Interviewer: What is the target, and where does the binder sit on it?

Designer: It is a bacterial HTH arsR-type domain-containing protein. The site spans helices and loops, with a hydrophobic patch beside a run of charged residues.

Interviewer: The target sequence is: MASSELPHPRAEELQVGPILLALADENRRRVVAELAARPDEERLCASFELPVGKSSRTHHWRVLREAGLVYQRDAGNRLYMRLRKEDLDRRFPGLIQAVIAADRNPR

The starting binder, an antibody Fv, is: VH: EVQLVQSGAEVKKPGSSVKVSCKASGGSFTDSTISWVRQAPGQGLEWMGGIFIFLRSANYAQKFQGRVTITADESTSTAYMELSSLRSEDTAVYYCARVGLRYSEKSSISWGQGTLVTVSS VL: NFMLTQPHSVSESPGKTVTISCTRSSGKIDDSFIYWYQQRPGSAPTTVIYRDTNRPSGVPDRFSGSIDSSSNSASLTISGLKTEDEADYYCQSYDSDANRLVFGGGTKLTVL

Here is the predicted structure of the unmutated complex.
Amino acid sequence: MASSELPHPRAEELQVGPILLALADENRRRVVAELAARPDEERLCASFELPVGKSSRTHHWRVLREAGLVYQRDAGNRLYMRLRKEDLDRRFPGLIQAVIAADRNPR
Amino acid sequence: EVQLVQSGAEVKKPGSSVKVSCKASGGSFTDSTISWVRQAPGQGLEWMGGIFIFLRSANYAQKFQGRVTITADESTSTAYMELSSLRSEDTAVYYCARVGLRYSEKSSISWGQGTLVTVSS
Amino acid sequence: NFMLTQPHSVSESPGKTVTISCTRSSGKIDDSFIYWYQQRPGSAPTTVIYRDTNRPSGVPDRFSGSIDSSSNSASLTISGLKTEDEADYYCQSYDSDANRLVFGGGTKLTVL
């Protein structure tokens, strides 16, 4: 059986609205912040320790991918992802860092 | 069409502070960034810092860290830049520049008319 | 931290074509978008190229931007030069490692 590639928006299709909606959720912001700390590395999606159930994690992965925040690679029984840092920094310079900084100072 | 109107020219003594305003009209103020860029006489453009309005998250060039504060007021669609401990080398024209974040604005950049700040003893 | 280097000045006759270069000192020119600003004497800057190659509404198509990855540079090309094109031109990019905007030193264009 041939594996199918997951759909990702193209870099020129990235829009601030979907990105901000994706980043409204605390769990998705934690994932993005962890990926941003090591932007050149893929992470196994299952390796993230989020306080949510399996179906919620699957939803979060799809929302991150469809917004264009991450590239996800389907390796059969495993899903990997990494931050689309280059695309995001080109289209929205400083946005990801500003979101991460805002979370660090919640008061 | 987005327009940026800045406050008028100021003459300041060394050691004082200046606060320059930048009022935006048109576009979405909330879904934008405002950068502050200065230009000393006969010199090039120098980035001082900027702010994501919706996050109220400001970032500053290292050279100005501790002396510059960038804020915004969404109710008046106005951004502010305050520079403290002024020196003669701070004499410059101060510009605000806005980048709209919505796709419909196509990431174009609008510039304010500039505000001359003269620091003289 | 990278720098953007521009020639200090360029000149060319009306009707001819000029190219202004913008060379990135470290990292890749492709890592971030390049913007170009025109500043006439006594005036605020205006944007003539955004995101490497795009013209804002109202900017004539004789202004074009390009990227050359092999020389790690961007270029602004102005064809059919007019005397009104006499101005200072700045390139600008974003340094993601330092989280700051970077301007080139500027190029004075003289139309002779």
């Amino acid at each position: 059986m041939a594996s199918s590639e997951l759909p990702h928006p193209r870099a020129e299709e990235l829009q601030v609205g979907p990105i901000l909606l994706a980043l409204a959720d605390e769990n998705r912001r934690r994932v993005v912040a962890e990926l941003a700390a090591r932007p050149d590395e893929e992470r196994l999606c299952a390796s993230f320790e989020l306080p949510v159930g399996k179906s919620s994690r699957t939803h979060h992965w799809r929302v991150l991918r469809e917004a264009g925040l991450v590239y996800q690679r389907d390796a059969g029984n495993r899903l990997y992802m990494r931050l689309r840092k280059e695309d995001l920094d080109r289209r929205f310079p400083g946005l990801i860092q500003a979101v991460i900084a805002a979370d660090r100072n919640p008061r | 069409e987005v327009q940026l109107v800045q406050s008028g020219a100021e003459v300041k003594k060394p050691g004082s502070s200046v606060k320059v305003s930048c009022k935006a009209s048109g576009g979405s103020f909330t879904d934008s960034t405002i950068s502050w860029v200065r230009q000393a006489p006969g010199q090039g453009l120098e980035w001082m810092g900027g702010i994501f309005i919706f996050l109220r998250s400001a970032n500053y060039a290292q050279k100005f860290q501790g002396r510059v504060t960038i804020t915004a007021d969404e109710s008046t669609s106005t951004a502010y830049m305050e520079l403290s401990s002024l020196r003669s080398e701070d004499t410059a024209v101060y510009y605000c520049a806005r980048v709209g974040l919505r796709y419909s604005e196509k990431s174009s950049i609008s510039w304010g008319q500039g505000t001359l700040v003269t620091v003289s003893s | 931290n990278f720098m953007l280097t521009q020639p200090h000045s360029v000149s060319e006759s009306p009707g001819k074509t000029v190219t202004i270069s913008c060379t990135r000192s470290s990292g890749k020119i492709d890592d971030s978008f390049i913007y170009w600003y025109q500043q006439r004497p006594g005036s605020a800057p205006t944007t003539v190229i955004y995101r490497d190659t795009n013209r804002p509404s109202g900017v004539p198509d004789r202004f074009s931007g390009s990227i050359d990855s092999s020389s790690n540079s961007a270029s602004l090309t102005i064809s059919g030069l007019k005397t009104e094109d006499e101005a200072d031109y700045y390139c600008q990019s974003y340094d993601s490692d330092a989280n700051r905007l970077v301007f080139g030193g500027g190029t004075k264009l003289t139309v002779l």

How should I read the results?

Designer: All structures and binding effects here are computed, not measured. Binder residues are marked HC for heavy chain or LC for light chain, and unmarked residues are the target's. Numbering is sequential along each chain.

Interviewer: Does HC L55I + HC L101Y improve affinity?

Designer: No, predicted affinity drops sharply. In the starting design, HC L55 in CDR-H2 rests against A98 and V99, and HC L101 in CDR-H3 against V16. The variant has no reliable pose. Different branching or extra bulk may spoil these hydrophobic fits, but neither change is isolated.

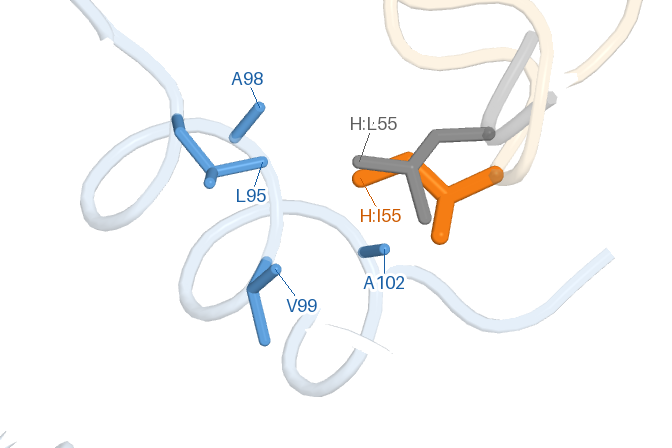
HC L55I near target L95, A98, V99 and A102, with the old side chain gray, the new one orange and target residues blue. The close-ups each come from a single predicted structure, whose polar contacts are dashed; the description keeps to bonds found in a majority of the models.

Interviewer: Is the LC D30G + LC S32N version a better binder than the starting design?

Designer: Yes, it is predicted to be better, and it becomes the current lead. In CDR-L1, LC G30 keeps the backbone hydrogen bond to R90, which needs no side chain. LC S32 only grazes R90, whereas the longer asparagine hydrogen-bonds to the backbone of D89. Elsewhere, HC S57 gains packing and a hydrogen bond with A98, and LC S96 bonds to D89.

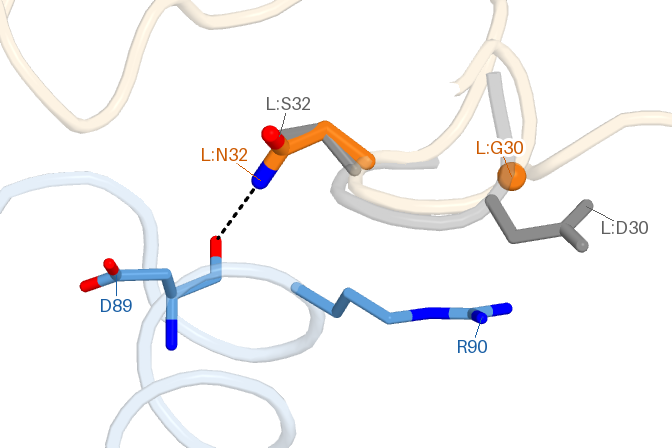
LC D30G + LC S32N with target D89 and R90.

Interviewer: What verdict would you give LC D31A?

Designer: Favourable; predicted binding goes up, and the change is kept. Both aspartate and alanine merely brush R90 from CDR-L1, so the contacts don't explain the gain.

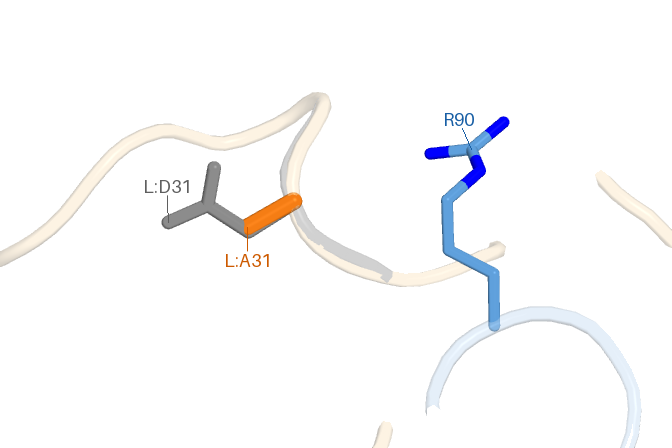
LC D31A beside target R90.

Interviewer: Should I prioritize HC L55M + LC F33E when choosing which binders to make?

Designer: No, deprioritize it; computed binding falls steeply. In the current lead, HC L55 covers A98 and V99, and LC F33 in CDR-L1 lies against R90. The variant cannot be placed with confidence. Glutamate could pair with arginine in principle, but it removes the flat aromatic face, and flexible methionine may also fit less well than leucine.

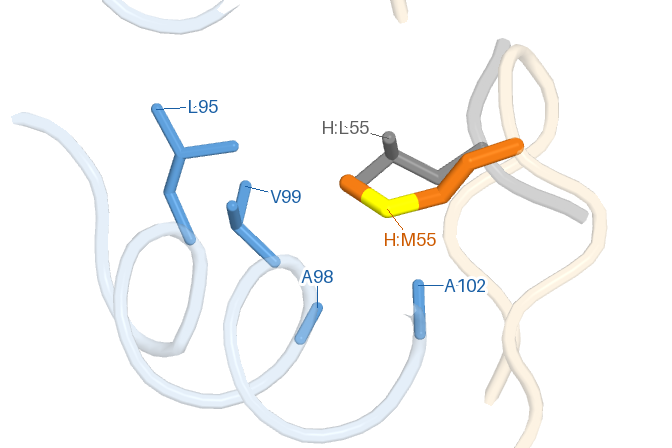
HC L55M with target L95, A98, V99 and A102.

Interviewer: Verdict on HC S107L?

Designer: Neutral in the prediction, so serine stays. This CDR-H3 residue hydrogen-bonds to R91 in the starting design but has no lasting target contact in the current lead. Leucine finds none either, which probably explains the indifference.

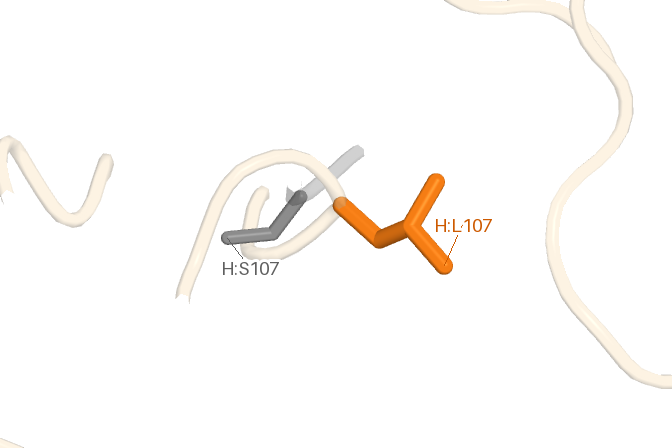
A close-up of HC S107L.

Interviewer: Does LC S96Y improve affinity?

Designer: No, modelled affinity drops a long way. LC S96 in CDR-L3 sits against D89 and hydrogen-bonds to it, while the tyrosine version has no dependable pose. Tyrosine also carries a hydroxyl, but at the end of a large ring that probably doesn't fit here.

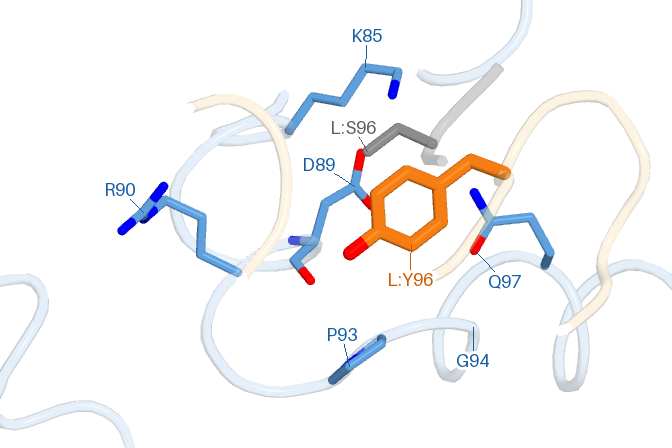
LC S96Y among target K85, D89, P93 and Q97.

Interviewer: Is LC N32Q + LC D52R a better binder than the current lead?

Designer: No, it is predicted to be far poorer. In the current lead, LC N32 now only skims D89 and R90. LC D52 in CDR-L2 lightly touches R90, its salt-bridge partner at the start. No trustworthy pose emerges for the variant. Repulsion between the new arginine and R90 is plausible, though the longer glutamine may contribute.

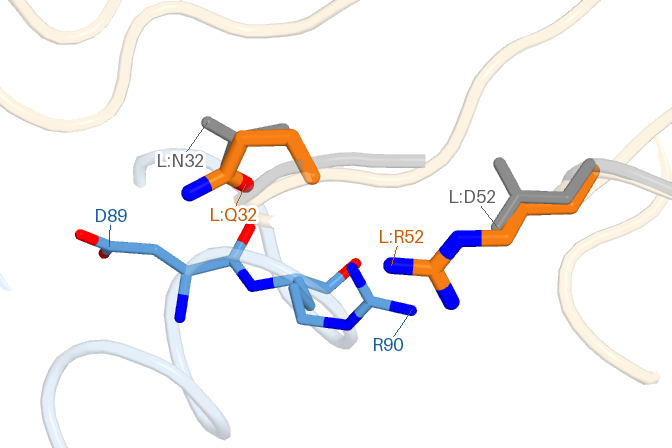
LC N32Q + LC D52R laid onto the earlier design's pose, with target D89 and R90.

Interviewer: What verdict would you give HC D31L + HC Y103D?

Designer: Favourable; computed binding goes up, and both changes join the current lead. HC Y103 in CDR-H3 leans on Q15, whereas aspartate hydrogen-bonds to Q15 and forms a salt bridge with R91. In CDR-H1, HC D31 has no stable contact, and leucine just reaches L20. The new charge pair looks the likelier cause, but the two changes aren't separated.

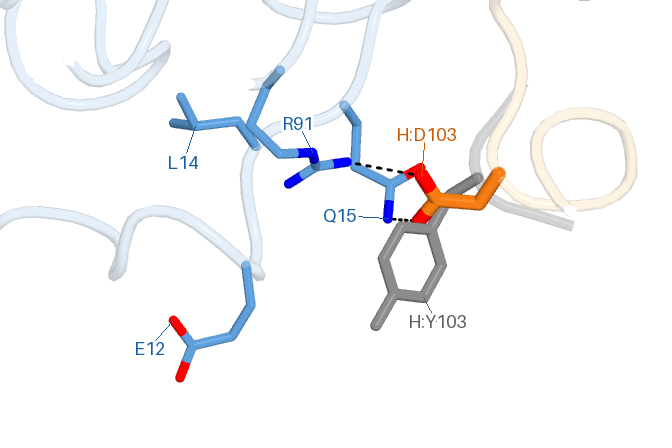
HC Y103D with target E12, L14, Q15 and R91.

Interviewer: Should I prioritize LC G30D + LC A31D + LC F33Y + LC D52N?

Designer: No, predicted binding falls heavily. All four positions surround R90: LC G30 bonds to it through the backbone, LC A31 grazes it, LC F33 presses against it and LC D52 again forms a salt bridge. The variant lacks a convincing pose. It restores two aspartates removed in earlier gains, adds a hydroxyl to the ring and neutralizes the salt-bridge partner, any of which could hurt.

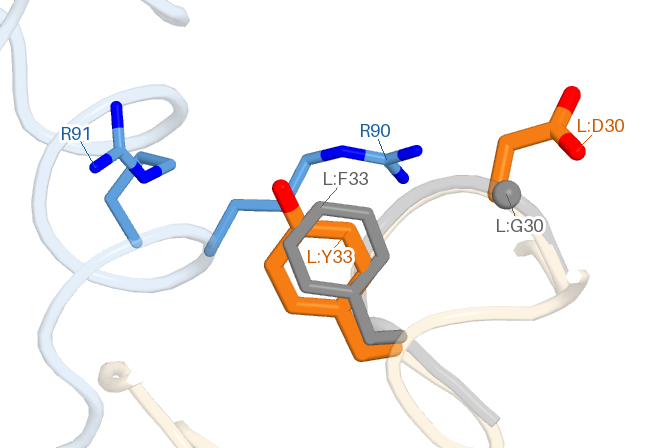
LC F33Y + LC G30D laid onto the earlier design's pose, with target R90 and R91.

Interviewer: Verdict on LC S96N + LC N99D?

Designer: Detrimental, by prediction. In CDR-L3, LC N96 still touches D89 but lacks serine's hydrogen bond. LC N99 lies against Q97, whereas aspartate only brushes G94. HC S57 also loses its hold on A98, and LC Y94 its packing with D89. Even these modest changes in size and charge seem to unsettle the wider interface.

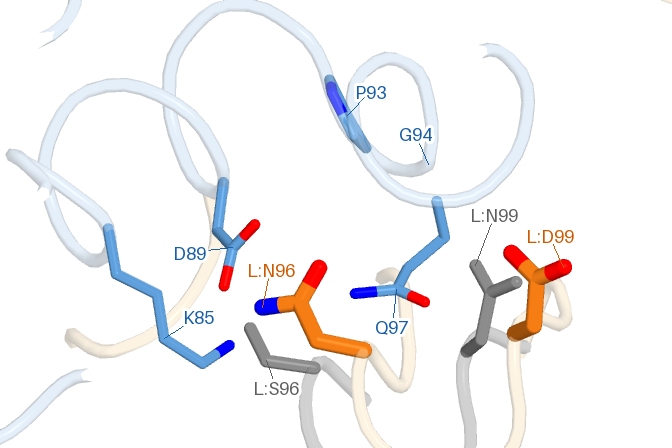
LC S96N + LC N99D with target D89, G94 and Q97.

Interviewer: Does HC L31F + HC F52M improve affinity?

Designer: No, predicted affinity drops greatly. HC F52 in CDR-H2 spans G94, L95 and A98, while methionine keeps only L95, and HC S57 loses its hydrogen bond to the A98 backbone. HC F31 meets L20 more fully than leucine does, but that apparently cannot make up for the losses.

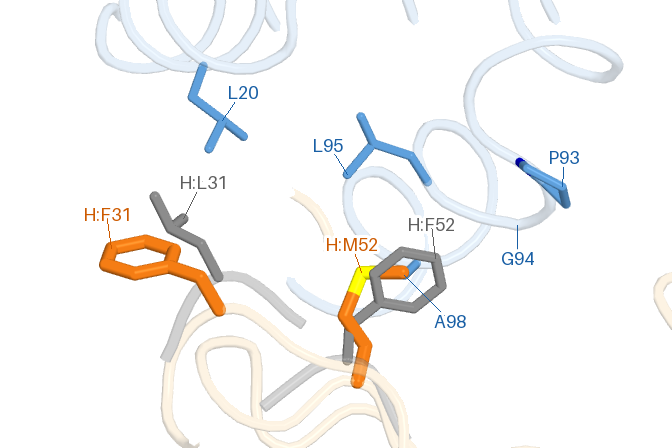
HC F52M + HC L31F with target L20, G94, L95 and A98.

Interviewer: Is the LC G30N + LC Y94M version better than the current lead?

Designer: No, it is expected to be a much poorer binder. LC Y94 in CDR-L3 lies across D89 and P93 and hydrogen-bonds to the backbone of G94, while the LC G30 backbone bonds to R90. The variant's placement is uncertain. Methionine has neither ring nor hydroxyl, a plausible cost, although the asparagine may share the blame.

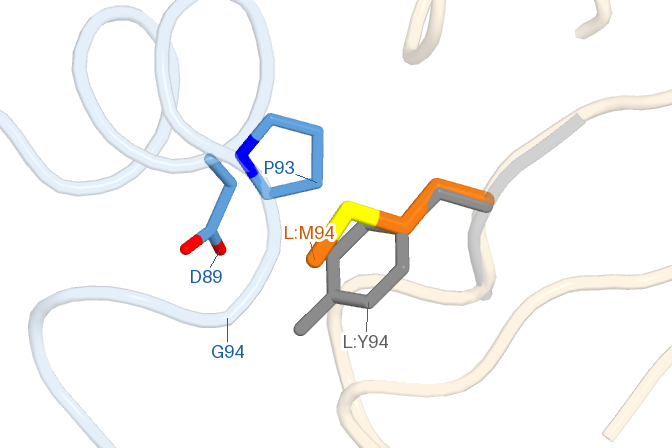
LC Y94M laid onto the earlier design's pose, with target D89, P93 and G94.

Interviewer: What verdict would you give HC F52I?

Designer: Unfavourable; modelled binding goes far down. Phenylalanine's close fit with G94, L95 and A98 gives way to glancing contact with those residues and P93. The HC S57 hydrogen bond to A98 and the LC N99 contact with Q97 disappear too. This single change isolates the position, and suggests that the patch needs a broad ring as well as hydrophobicity.

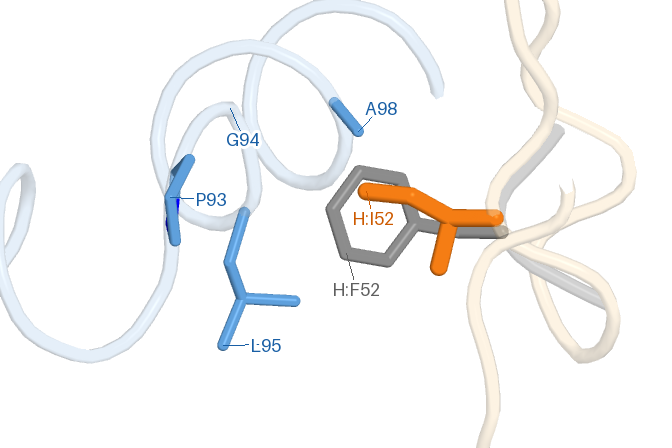
HC F52I with target P93, G94, L95 and A98.

Interviewer: Should I prioritize HC I53P + HC F54I + HC S57A + HC I109V?

Designer: Yes, prioritize it; predicted binding rises, and all four changes enter the current lead. In CDR-H2, HC F54 nestles against L20 and L95, whereas isoleucine only skims L20. HC A57 stays against A98 but gives up serine's hydrogen bond. HC positions 53 and 109 have no persistent target contact before or after. The contacts don't account for the gain; proline may stiffen CDR-H2 in a useful shape, but that is conjecture.

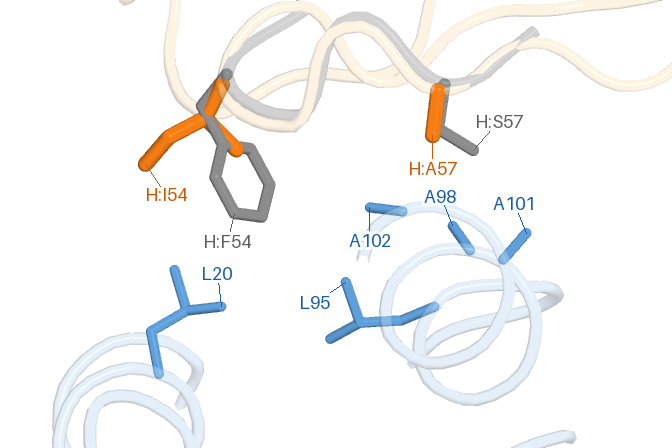
HC S57A + HC F54I with target L20, L95 and A98.

Interviewer: Verdict on HC L31F + LC Y94M?

Designer: Detrimental to computed binding. LC M94 keeps P93 but loses tyrosine's packing with D89 and its hydrogen bond to G94. HC F31 and HC I54 both close in on L20, and LC S96 trades its bond to the D89 side chain for bonds to the D89 backbone and Q97. HC A57 comes off A98, and LC N99 off Q97. Again, fuller packing at L20 seems unable to offset losses elsewhere.

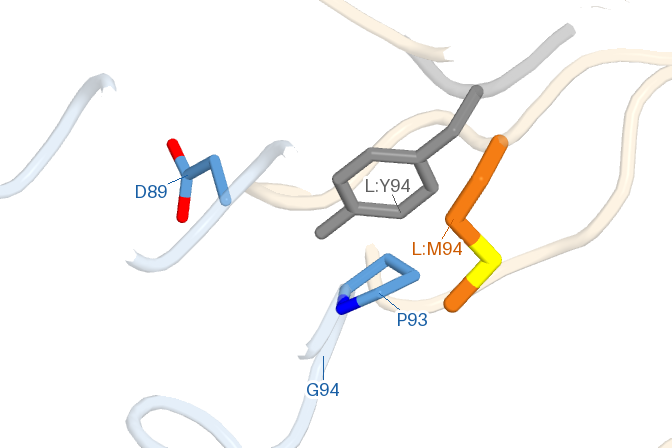
LC Y94M with target D89, P93 and G94.

Interviewer: Does HC F52I + LC G30V improve affinity?

Designer: No, predicted affinity drops. HC I52 holds L95 but lets go of G94 and A98, while LC V30 preserves the backbone hydrogen bond to R90. The missing ring is the likelier cause, given how HC F52I fares alone.

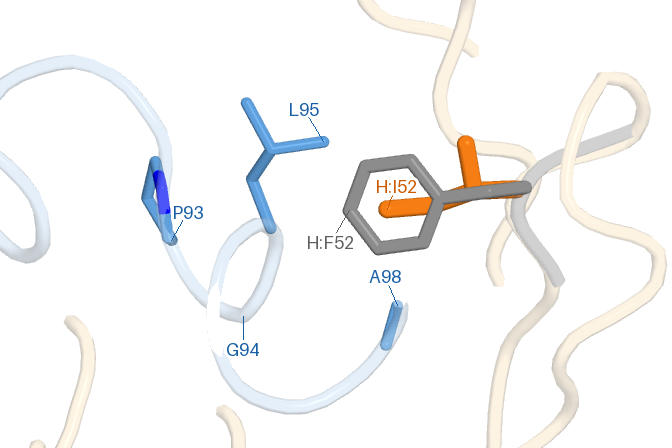
HC F52I beside target P93, G94, L95 and A98.

Interviewer: Is HC F52R + HC L55I a better binder than the current lead?

Designer: No, it is computed to be far poorer. HC F52 and HC L55 together cover G94, L95, A98 and V99, and the variant finds no credible pose. Putting a charge on this hydrophobic surface is probably costly, and isoleucine's different shape may add to that.

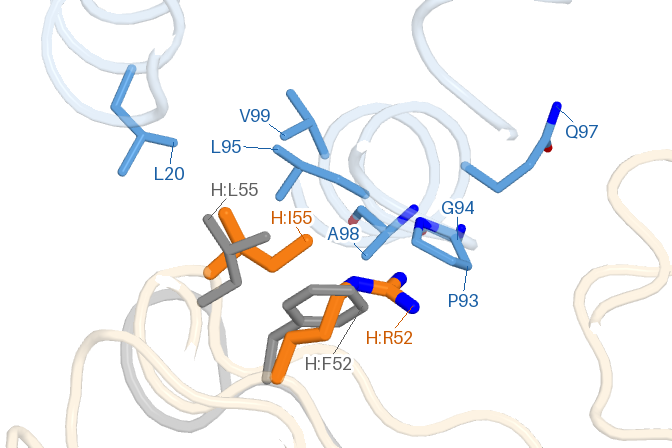
HC F52R + HC L55I laid onto the earlier design's pose, with target G94, L95, A98 and V99.

Interviewer: Which design is best overall?

Designer: The current lead, carrying HC D31L + HC I53P + HC F54I + HC S57A + HC Y103D + HC I109V and LC D30G + LC D31A + LC S32N. It is predicted to bind far better than the start, with a confidently modelled interface.

Its sequence is: VH: EVQLVQSGAEVKKPGSSVKVSCKASGGSFTLSTISWVRQAPGQGLEWMGGIFPILRAANYAQKFQGRVTITADESTSTAYMELSSLRSEDTAVYYCARVGLRDSEKSSVSWGQGTLVTVSS VL: NFMLTQPHSVSESPGKTVTISCTRSSGKIGANFIYWYQQRPGSAPTTVIYRDTNRPSGVPDRFSGSIDSSSNSASLTISGLKTEDEADYYCQSYDSDANRLVFGGGTKLTVL

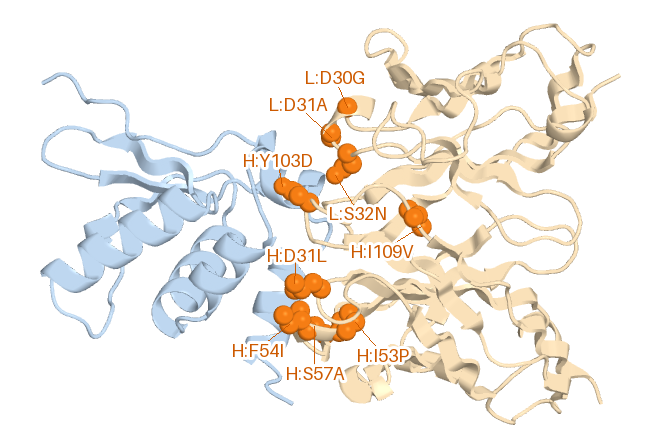
The whole final complex, with the target pale blue, the binder pale orange and side chains that differ from the start as orange spheres.

Interviewer: What does this target want from a binder?

Designer: On the hydrophobic patch, the predictions favour an aromatic ring at HC F52 over G94, L95 and A98. They also favour keeping HC L55 against A98 and V99 and HC L101 against V16, though those leucines are only changed in combinations.

Around the target's arginines, they favour acidic partners, LC D52 for R90 and HC D103 for R91, with the LC F33 ring against R90. Placement of the charge seems to matter, since small neutral residues are preferred to aspartate at LC positions 30 and 31. In CDR-L3, they favour LC Y94 for its ring and hydrogen bond, little LC S96 beside D89, and neutral LC N99 against Q97.

The predictions argue most directly against losing the ring at HC F52 or adding bulk at LC S96. With less certainty about the individual changes, they also discourage positive charge at LC position 52 and giving up the LC Y94 contacts for more packing at L20.